# Mutating a Minibinder Against a Bacterial Nucleotidyltransferase Domain

The target is a bacterial protein containing a polymerase nucleotidyl transferase domain, a fold whose enzymes transfer nucleotides onto other molecules. The binder is a minibinder of 63 residues. All the structures and changes in binding described here are computed, not measured, and whether any of these designs really binds is unknown.

Target sequence: MSSVLQRRKAQQAELIALGRQFAERAKAALGAVTVWVYGSVARGDFNVWSDVDVLLVAARLPEDPLERFRLLIHLAPPGVEPKGYTEAEFRRFLQQRKAQVLAMLRPRILLVDDLHLEAQLSKAMDARP

Starting binder sequence: QFSEKILKEFKEIAIEEVKLKYGDDVEILESKENSIKLKTKKGTILFTAKDDINPIFNPGIIQ

Backbone model:
């Protein structure tokens, strides 16, 4: 039991480290960013084949969906599944209390918060209908 | 809906980026209107173009 838990914690840390690598690349390419890990890695129910779900928020991203797709998958190390919103888009989703966004980020692991969005997200989570 | 031109470009981008990450030995296992499934030496990757929260592409790698 203890060694199983230790292996699970070590595997989760490796997956989180891939997310940090993405965050470092995103910050180098885009400047100030906020990045979370979500999905199975954040919940702890991942397996050895799981991709690392990562949400990126940046002040500016390509408006064109194909160029945004290209940028995100170019920055992603193998095994990372990135999703990206602009700061304006993300703040609008929080203002609108988009259930899909709130559910996606419960639970979440904060990797970097240059945009200071964690407090706003936490506030939106507490104000659930 | 996505246009035929956009869906074609989506698939081309997916193939290009998979080759950059996993090497040129990439096989198209399946190509449907809104999706493409690629076999790589790392494994099989499915890309799906869909509009869920924002008009972004959403296969294990999202835009």
């Amino acid at each position: 039991m203890s060694s199983v838990l230790q292996r699970r914690k070590a595997q989760q840390a490796e997956l989180i480290a891939l997310g940090r690598q993405f965050a470092e690349r995103a910050k180098a390419a885009l400047g100030a960013v906020t990045v979370w890990v979500y999905g199975s890695v954040a919940r702890g129910d991942f397996n050895v084949w799981s991709d690392v779900d990562v949400l990126l928020v940046a002040a500016r991203l390509p408006e064109d969906p194909l160029e945004r797709f290209r940028l995100l998958i170019h920055l992603a190390p193998p095994g990372v599944e990135p999703k990206g919103y602009t700061e304006a888009e993300f703040r609008r989703f929080l203002q609108q209390r988009k259930a899909q966004v709130l559910a996606m980020l419960r639970p979440r692991i904060l990797l970097v918060d240059d945009l200071h969005l964690e407090a706003q997200l936490s506030k939106a989570m507490d104000a659930r209908p | 809906q996505f246009s035929e031109k956009i869906l074609k470009e989506f698939k081309e981008i997916a193939i290009e980026e998979v080759k950059l990450k996993y090497g040129d030995d990439v096989e198209i296992l399946e190509s449907k209107e809104n999706s493409i499934k690629l076999k790589t030496k790392k494994g099989t990757i499915l890309f799906t173009a869909k509009d869920d929260i924002n008009p972004i592409f959403n296969p294990g790698i999202i835009q």

The site on the target combines a greasy helical surface, including Leu66, Phe69 and Ile73, with charged neighbours such as Arg70. Beside it runs a strand from Val80 to Tyr85 that carries Glu81 and Lys83, and loops contribute Trp49, Asp51, Pro77 and Pro78. In the starting model, the binder covers this site with its first helix (Ile6 to Tyr22), Phe47 on a strand, and a C-terminal loop from Asp52 onward. This starting design is the first reference. A mutant replaces it only if its predicted binding is better.

## 1. Glu16Phe

Entry one is Glu16Phe, on the binder's first helix: a large predicted regression from the reference, which stays in place. In the reference, Glu16 forms a salt bridge with the target's Arg70. The mutant has no reliably modelled pose, so its new contacts can't be read. A likely reason for the loss is that phenylalanine has no charge with which to answer the arginine.

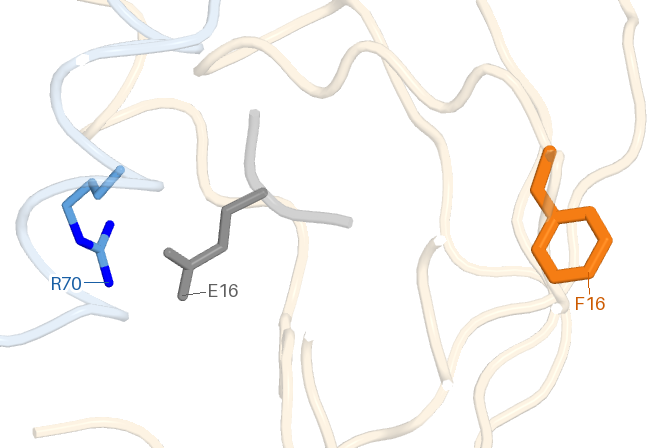
Glu16Phe laid onto the earlier design's pose, with the old side chain in gray, the new one in orange and the target's Arg70 in blue. Each close-up shows one of several predicted models, with close polar atoms joined by dashes; a bond that most other predictions lack is treated as absent in the text.

## 2. Ile6Thr with Ala14Lys

For the double mutant Ile6Thr and Ala14Lys, we'd expect binding to be much weaker than the reference's, so neither mutation is kept. Both positions lie on the first helix, where Ile6 packs against the target's Leu66 and Ala14 against its Phe69. The model doesn't place the mutant with confidence. Both mutations put polar or charged groups where the partners are hydrophobic, which may explain the loss, but the pair can't be separated.

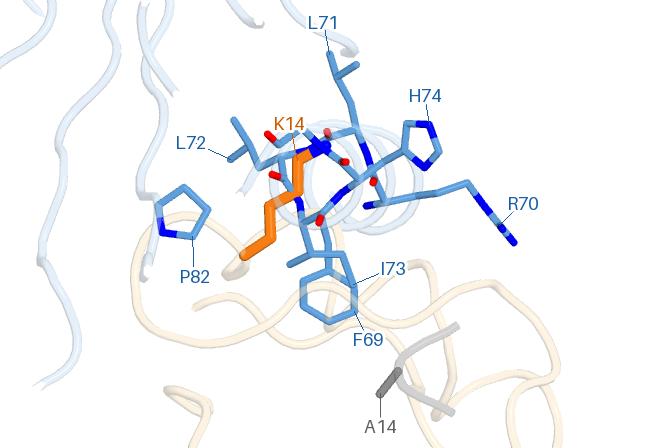
Ala14Lys laid onto the earlier design's pose, near the target's Phe69, Arg70 and Ile73.

## 3. Ile6Phe

Ile6Phe, near the start of the first helix, has a positive predicted binding outlook, and this mutant becomes the new reference. Ile6 touches only the target's Leu66, whereas Phe6 reaches both Leu66 and Pro65. The larger aromatic side chain probably covers more of this greasy patch. Elsewhere, the binder's Pro59 trades its contact with the target's Phe69 for one with Glu81.

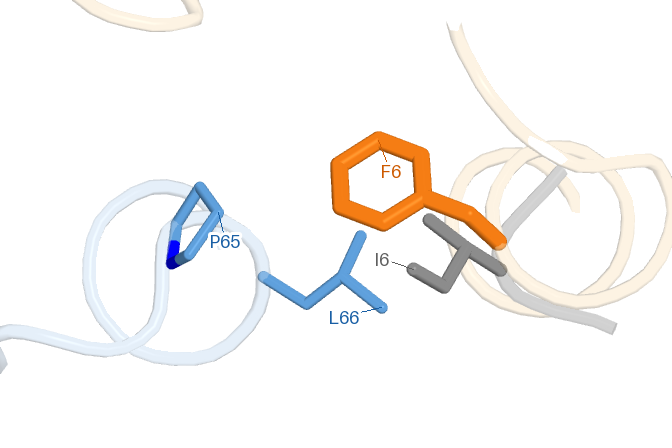
Ile6Phe beside the target's Pro65 and Leu66.

## 4. Asn54Leu

Against the reference, which now carries Phe6, the Asn54Leu mutant likely ties on binding, and it isn't adopted. Asn54 sits in the C-terminal loop and hydrogen-bonds to the target's Glu89. Leu54 gives up that bond and packs against the target's Tyr85 instead. One plausible reading is that the new hydrophobic contact roughly offsets the lost polar one.

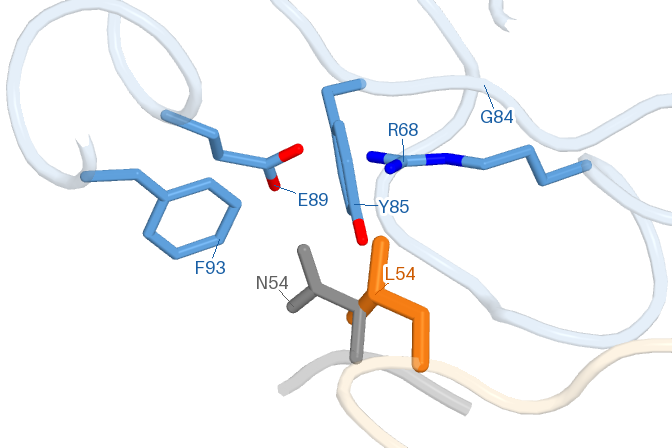
Asn54Leu in the C-terminal loop, near the target's Tyr85, Glu89 and Phe93.

## 5. Glu17Phe

The binding call for the Glu17Phe mutation, on the first helix, is strongly weakened relative to the reference, again only as a prediction. The reference is unchanged. Glu17 does several jobs: it forms a salt bridge with the target's Arg70, hydrogen-bonds to His74, and packs against Ile73 and His74. Phe17 keeps only the Ile73 contact. Contacts made by the binder's Ala14, Lys21 and Tyr22 also disappear, though Asn54 gains a hydrogen bond to the backbone of the target's Gly84. The loss of charge pairing with Arg70 probably contributes.

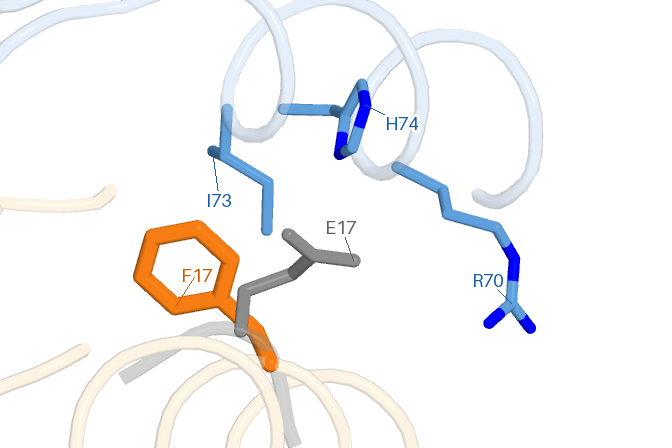
Glu17Phe facing the target's Arg70, Ile73 and His74.

## 6. Glu9Trp with Ile61Arg

The entry combining Glu9Trp and Ile61Arg is a large predicted regression from the reference, and both mutations are dropped. Glu9, on the first helix, packs against the target's Leu66. Ile61, in the C-terminal loop, packs against the target's Asp51 and hydrogen-bonds to it through its own backbone. No trustworthy pose emerges for the mutant, so the contacts neither explain the loss nor divide it between the two mutations.

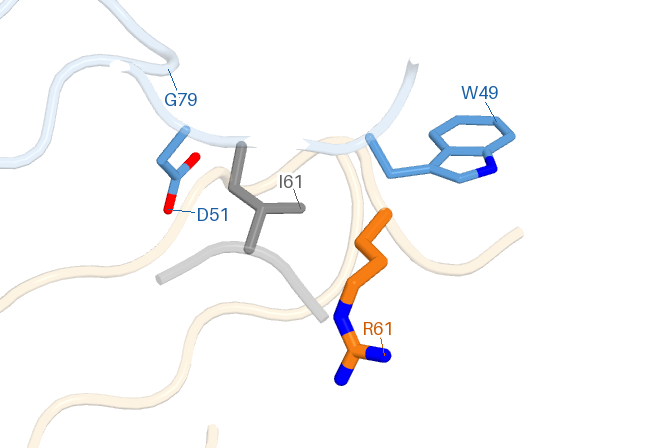
Ile61Arg laid onto the earlier design's pose, near the target's Trp49, Asp51 and Gly79.

## 7. Phe6Glu with Tyr22Trp

For the mutant carrying Phe6Glu and Tyr22Trp, we'd expect binding to be far weaker than the reference's, which therefore stands. Both positions are on the first helix. Glu6 still touches the target's Leu66 but loses Pro65, while Trp22 packs against the target's Pro78 just as Tyr22 does. Lys21 gains a contact with the target's His74. A charged side chain suits the greasy Pro65 and Leu66 patch poorly, which may matter here, but Tyr22Trp isn't tested alone.

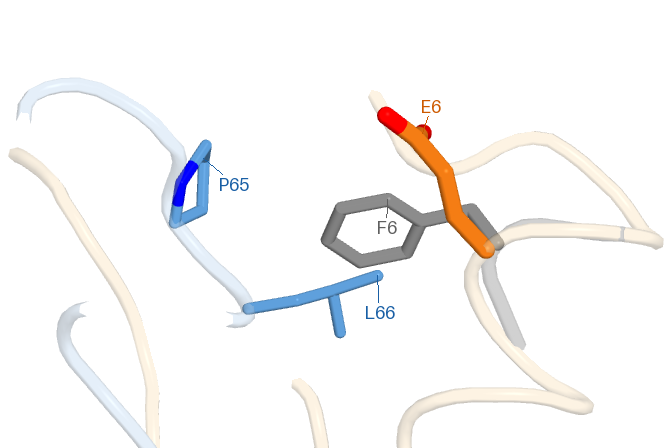
Phe6Glu beside the target's Pro65 and Leu66.

## 8. Ile13Asp with Gly60Asn

The predicted binding outlook for Ile13Asp together with Gly60Asn is strongly negative, and the reference is retained. Ile13 lies in the middle of the first helix and packs against the target's Leu66, Phe69 and Arg70. Gly60, in the C-terminal loop, makes only slight contact with Asp51. The mutant's pose is uncertain. Placing a negative charge among hydrophobic partners is a likely contributor, although the effect of Gly60Asn isn't isolated.

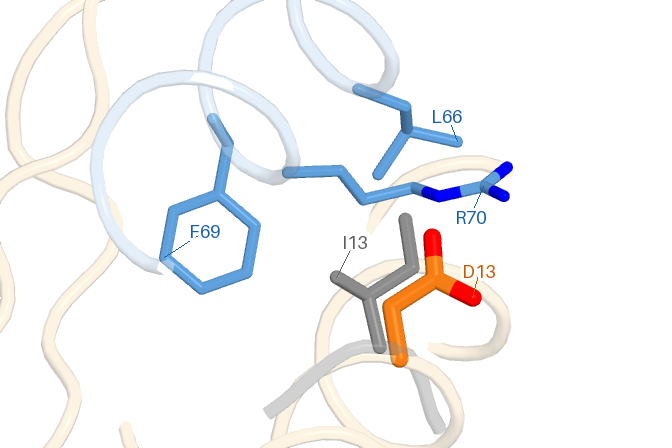
Ile13Asp near the target's Leu66, Phe69 and Arg70.

## 9. Glu9Leu with Gln63Lys

Against the reference, the pair Glu9Leu and Gln63Lys likely loses on binding, by a plain rather than a large margin. It isn't carried forward. Leu9 still packs against the target's Leu66, as Glu9 does. At the C-terminal end, Gln63 packs against the target's Trp49, but Lys63 holds no lasting contact. The modelled pose also shifts, costing contacts made by the binder's Ile56, Phe57 and Pro59. The lost loop contacts fit the weaker prediction, but they don't show which mutation is responsible.

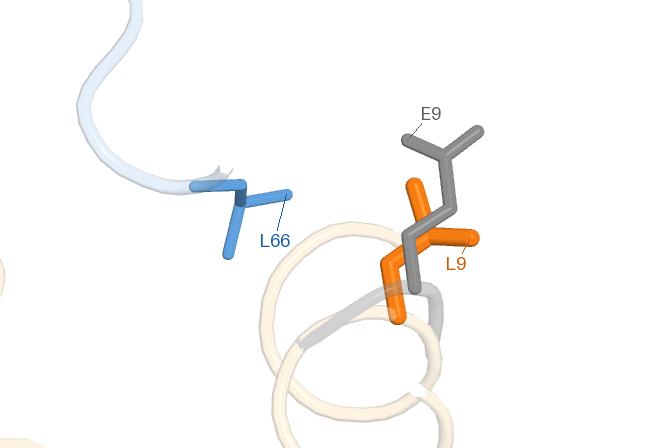
Glu9Leu beside the target's Leu66.

## 10. Ile13Trp

The binding call for the single mutation Ile13Trp is greatly weakened relative to the reference in this prediction, and Ile13 stays. This is the helix position that packs against the target's Leu66, Phe69 and Arg70. Tryptophan is also hydrophobic but much bulkier, so size is a reasonable suspect. The mutant's pose is too uncertain to show where the ring would go.

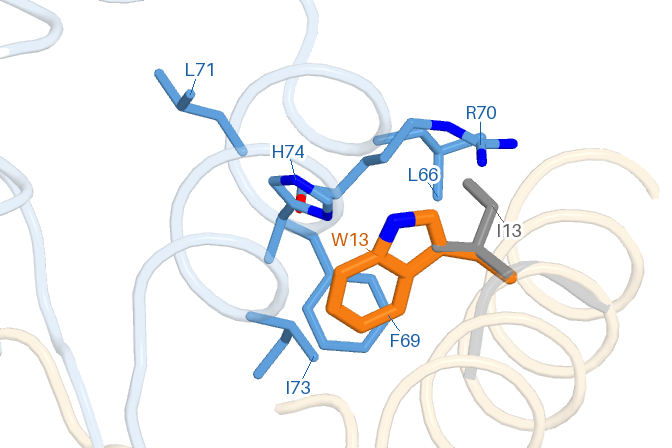
Ile13Trp laid onto the earlier design's pose, near the target's Leu66, Phe69 and Arg70.

## 11. Phe6Tyr with Glu9His

The entry with Phe6Tyr and Glu9His is a large predicted regression from the reference, which remains in use. Phe6 packs against the target's Pro65 and Leu66, and Glu9 also rests on Leu66. The mutant can't be placed reliably. Tyrosine adds a polar hydroxyl to an otherwise similar ring, and histidine removes the glutamate's negative charge, but the model doesn't reveal which change matters.

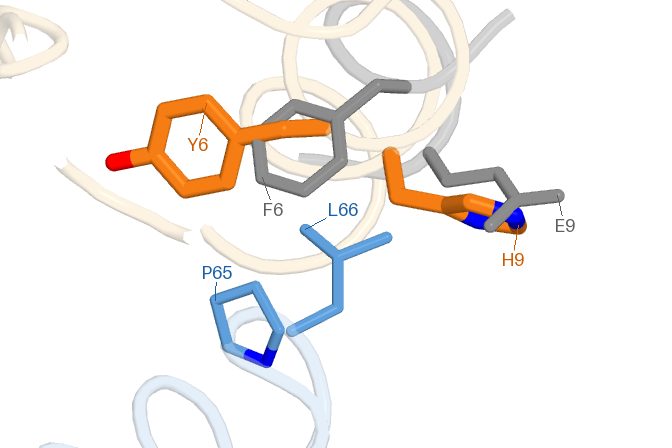
Phe6Tyr and Glu9His laid onto the earlier design's pose, near the target's Pro65 and Leu66.

## 12. Glu16Leu

For the Glu16Leu mutant, we'd expect binding to be much weaker than the reference's, so Glu16 is kept. Its salt bridge with the target's Arg70 vanishes, and Leu16 finds no stable contact to replace it. Further away, the binder's Ile56 loses its contact with Lys83, and Ile61 loses its backbone hydrogen bond to Asp51. As with phenylalanine at this position, the likeliest reason is the missing negative charge.

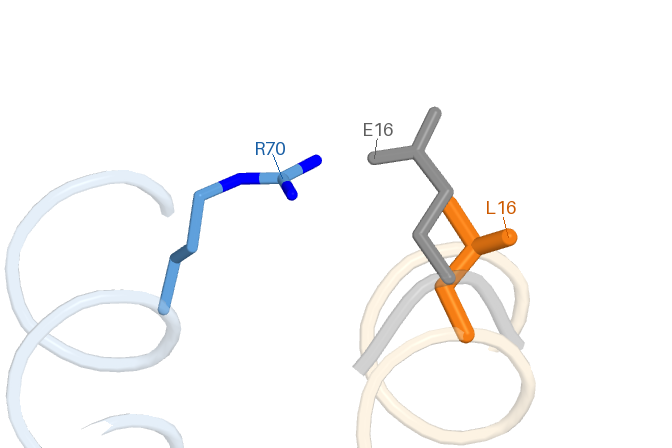
Glu16Leu facing the target's Arg70.

## 13. Ile56Leu with Asn58Gln

Ile56Leu and Asn58Gln, both in the C-terminal loop, together have a neutral predicted binding outlook, and the reference isn't replaced. Ile56 packs against the target's Lys83 and Tyr85, while Leu56 only grazes Tyr85. Asn58 packs against Glu81, while Gln58 makes faint contact with Leu72, Glu81 and Pro82. The binder's Glu17 gains packing on Arg70, but Phe57, Pro59 and Gln63 each lose a contact. The contacts don't clearly explain why the prediction holds level.

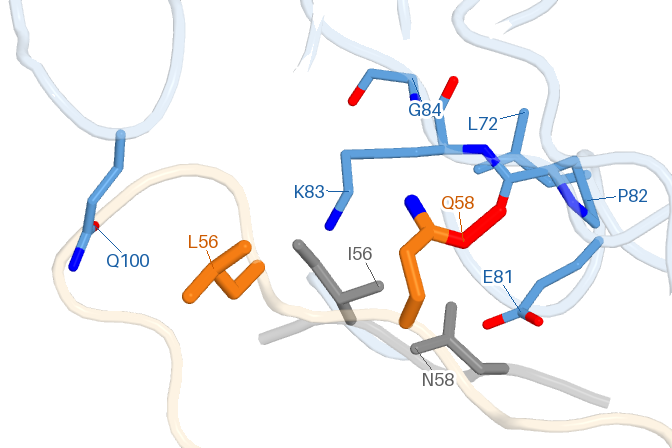
Ile56Leu and Asn58Gln, with the old binder laid onto the new pose, near the target's Leu72, Glu81, Pro82 and Lys83.

## 14. Asn54Ile

Against the reference, Asn54Ile likely ties on binding, and Asn54 remains. The hydrogen bond to the target's Glu89 is lost, and Ile54 packs against Phe93 instead. The binder's Gln63 also loses its contact with Trp49. As with leucine here, a hydrophobic contact may make up for the polar one.

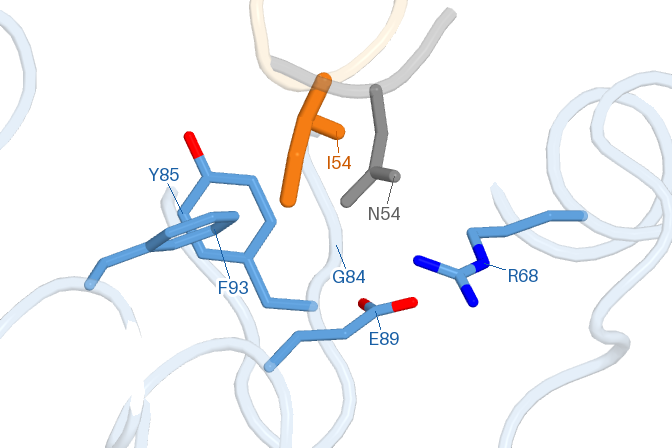
Asn54Ile near the target's Tyr85, Glu89 and Phe93.

## 15. Phe47Ser with Asp52Gln

The binding call for the joint mutation Phe47Ser and Asp52Gln is heavily weakened relative to the reference, as predicted, and neither change is retained. Phe47, on the binder's third strand, packs against the target's Phe69 and Ile73. Asp52, in the following loop, only brushes Gln100 in this reference. The mutant has no dependable pose. Serine is too small and polar to replace phenylalanine's hydrophobic contact, a probable factor, though Asp52Gln may also contribute.

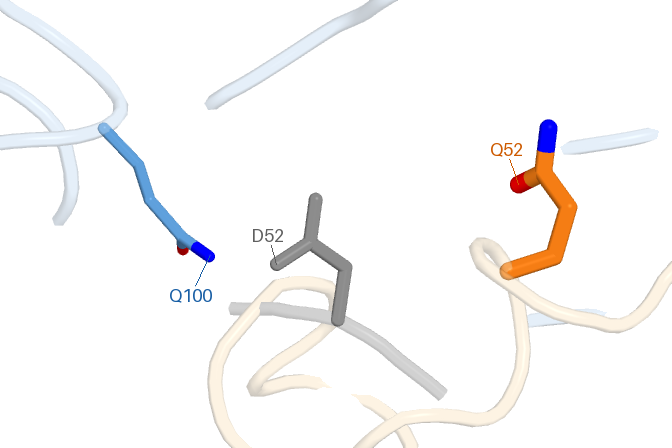
Asp52Gln laid onto the earlier design's pose, near the target's Gln100.

## 16. Asn58Lys with Pro59Met

The entry pairing Asn58Lys with Pro59Met, neighbours in the C-terminal loop, is a predicted improvement on the reference, and it becomes the new reference. Asn58 packs against the target's Glu81, while Lys58 lies loosely near both Glu81 and Asp51. Pro59 packs against Ile73, Glu81 and Pro82; Met59 gives up that packing and hydrogen-bonds to Asp51 through its own backbone. Elsewhere, Glu17 gains packing on Arg70, and Asn54 hydrogen-bonds to the backbone of Gly84. Less favourably, Lys21 sits near the like-charged Arg25. A positive charge near two acids plausibly helps, but the two mutations aren't separated.

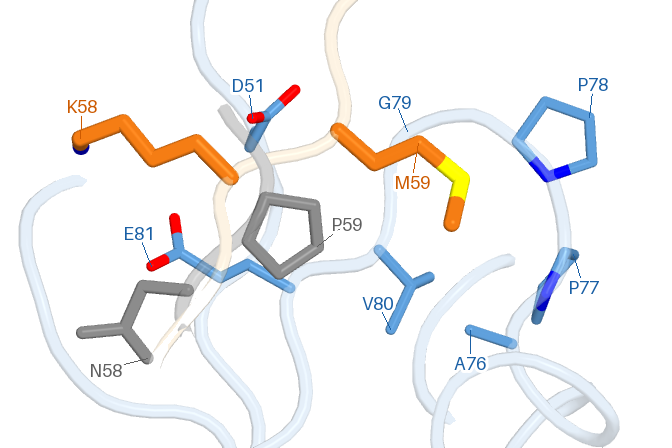
Asn58Lys and Pro59Met near the target's Asp51, Pro78 and Glu81.

## The overall best design

The last reference is the overall best. It carries Ile6Phe, Asn58Lys and Pro59Met, and its predicted binding is far better than the starting design's, with a confidently modelled interface.

Final binder sequence: QFSEKFLKEFKEIAIEEVKLKYGDDVEILESKENSIKLKTKKGTILFTAKDDINPIFKMGIIQ

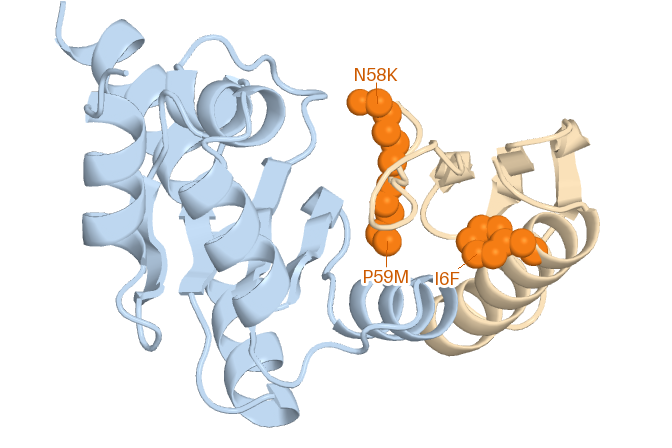
The whole final complex, with the target in pale blue, the binder in pale orange, and the side chains that differ from the start as orange spheres.

## What this target wants from a binder

The predictions favor a first helix that matches a greasy surface edged by positive charge. Position 6 favors phenylalanine against the target's Pro65 and Leu66: it beats isoleucine in a direct comparison, while threonine, glutamate and tyrosine all appear in losing pairs. Position 13 favors isoleucine against Leu66, Phe69 and Arg70. Tryptophan alone is predicted to be much worse, and aspartate fails alongside another mutation.

Positions 16 and 17 favor glutamate, which can pair with the target's Arg70. Phenylalanine at either position, or leucine at 16, is predicted to cost a great deal. Glutamate at position 9 is also worth keeping, though more tentatively: tryptophan, leucine and histidine all lose there, but always with a partner mutation, and the contacts don't show why glutamate is preferred. Small, hydrophobic Ala14 and aromatic Phe47 suit their contacts with Phe69, but their replacements, too, are tested only in pairs.

The C-terminal loop is more tolerant in places. Asparagine, leucine and isoleucine at position 54 are predicted to perform about equally. Lysine at 58 with methionine at 59 is favored as a pair near Asp51 and Glu81, with the credit undivided. Overall, the predictions advise against removing the negative charges that face Arg70, placing charge against the Pro65 and Leu66 patch, or forcing a bulky ring into position 13.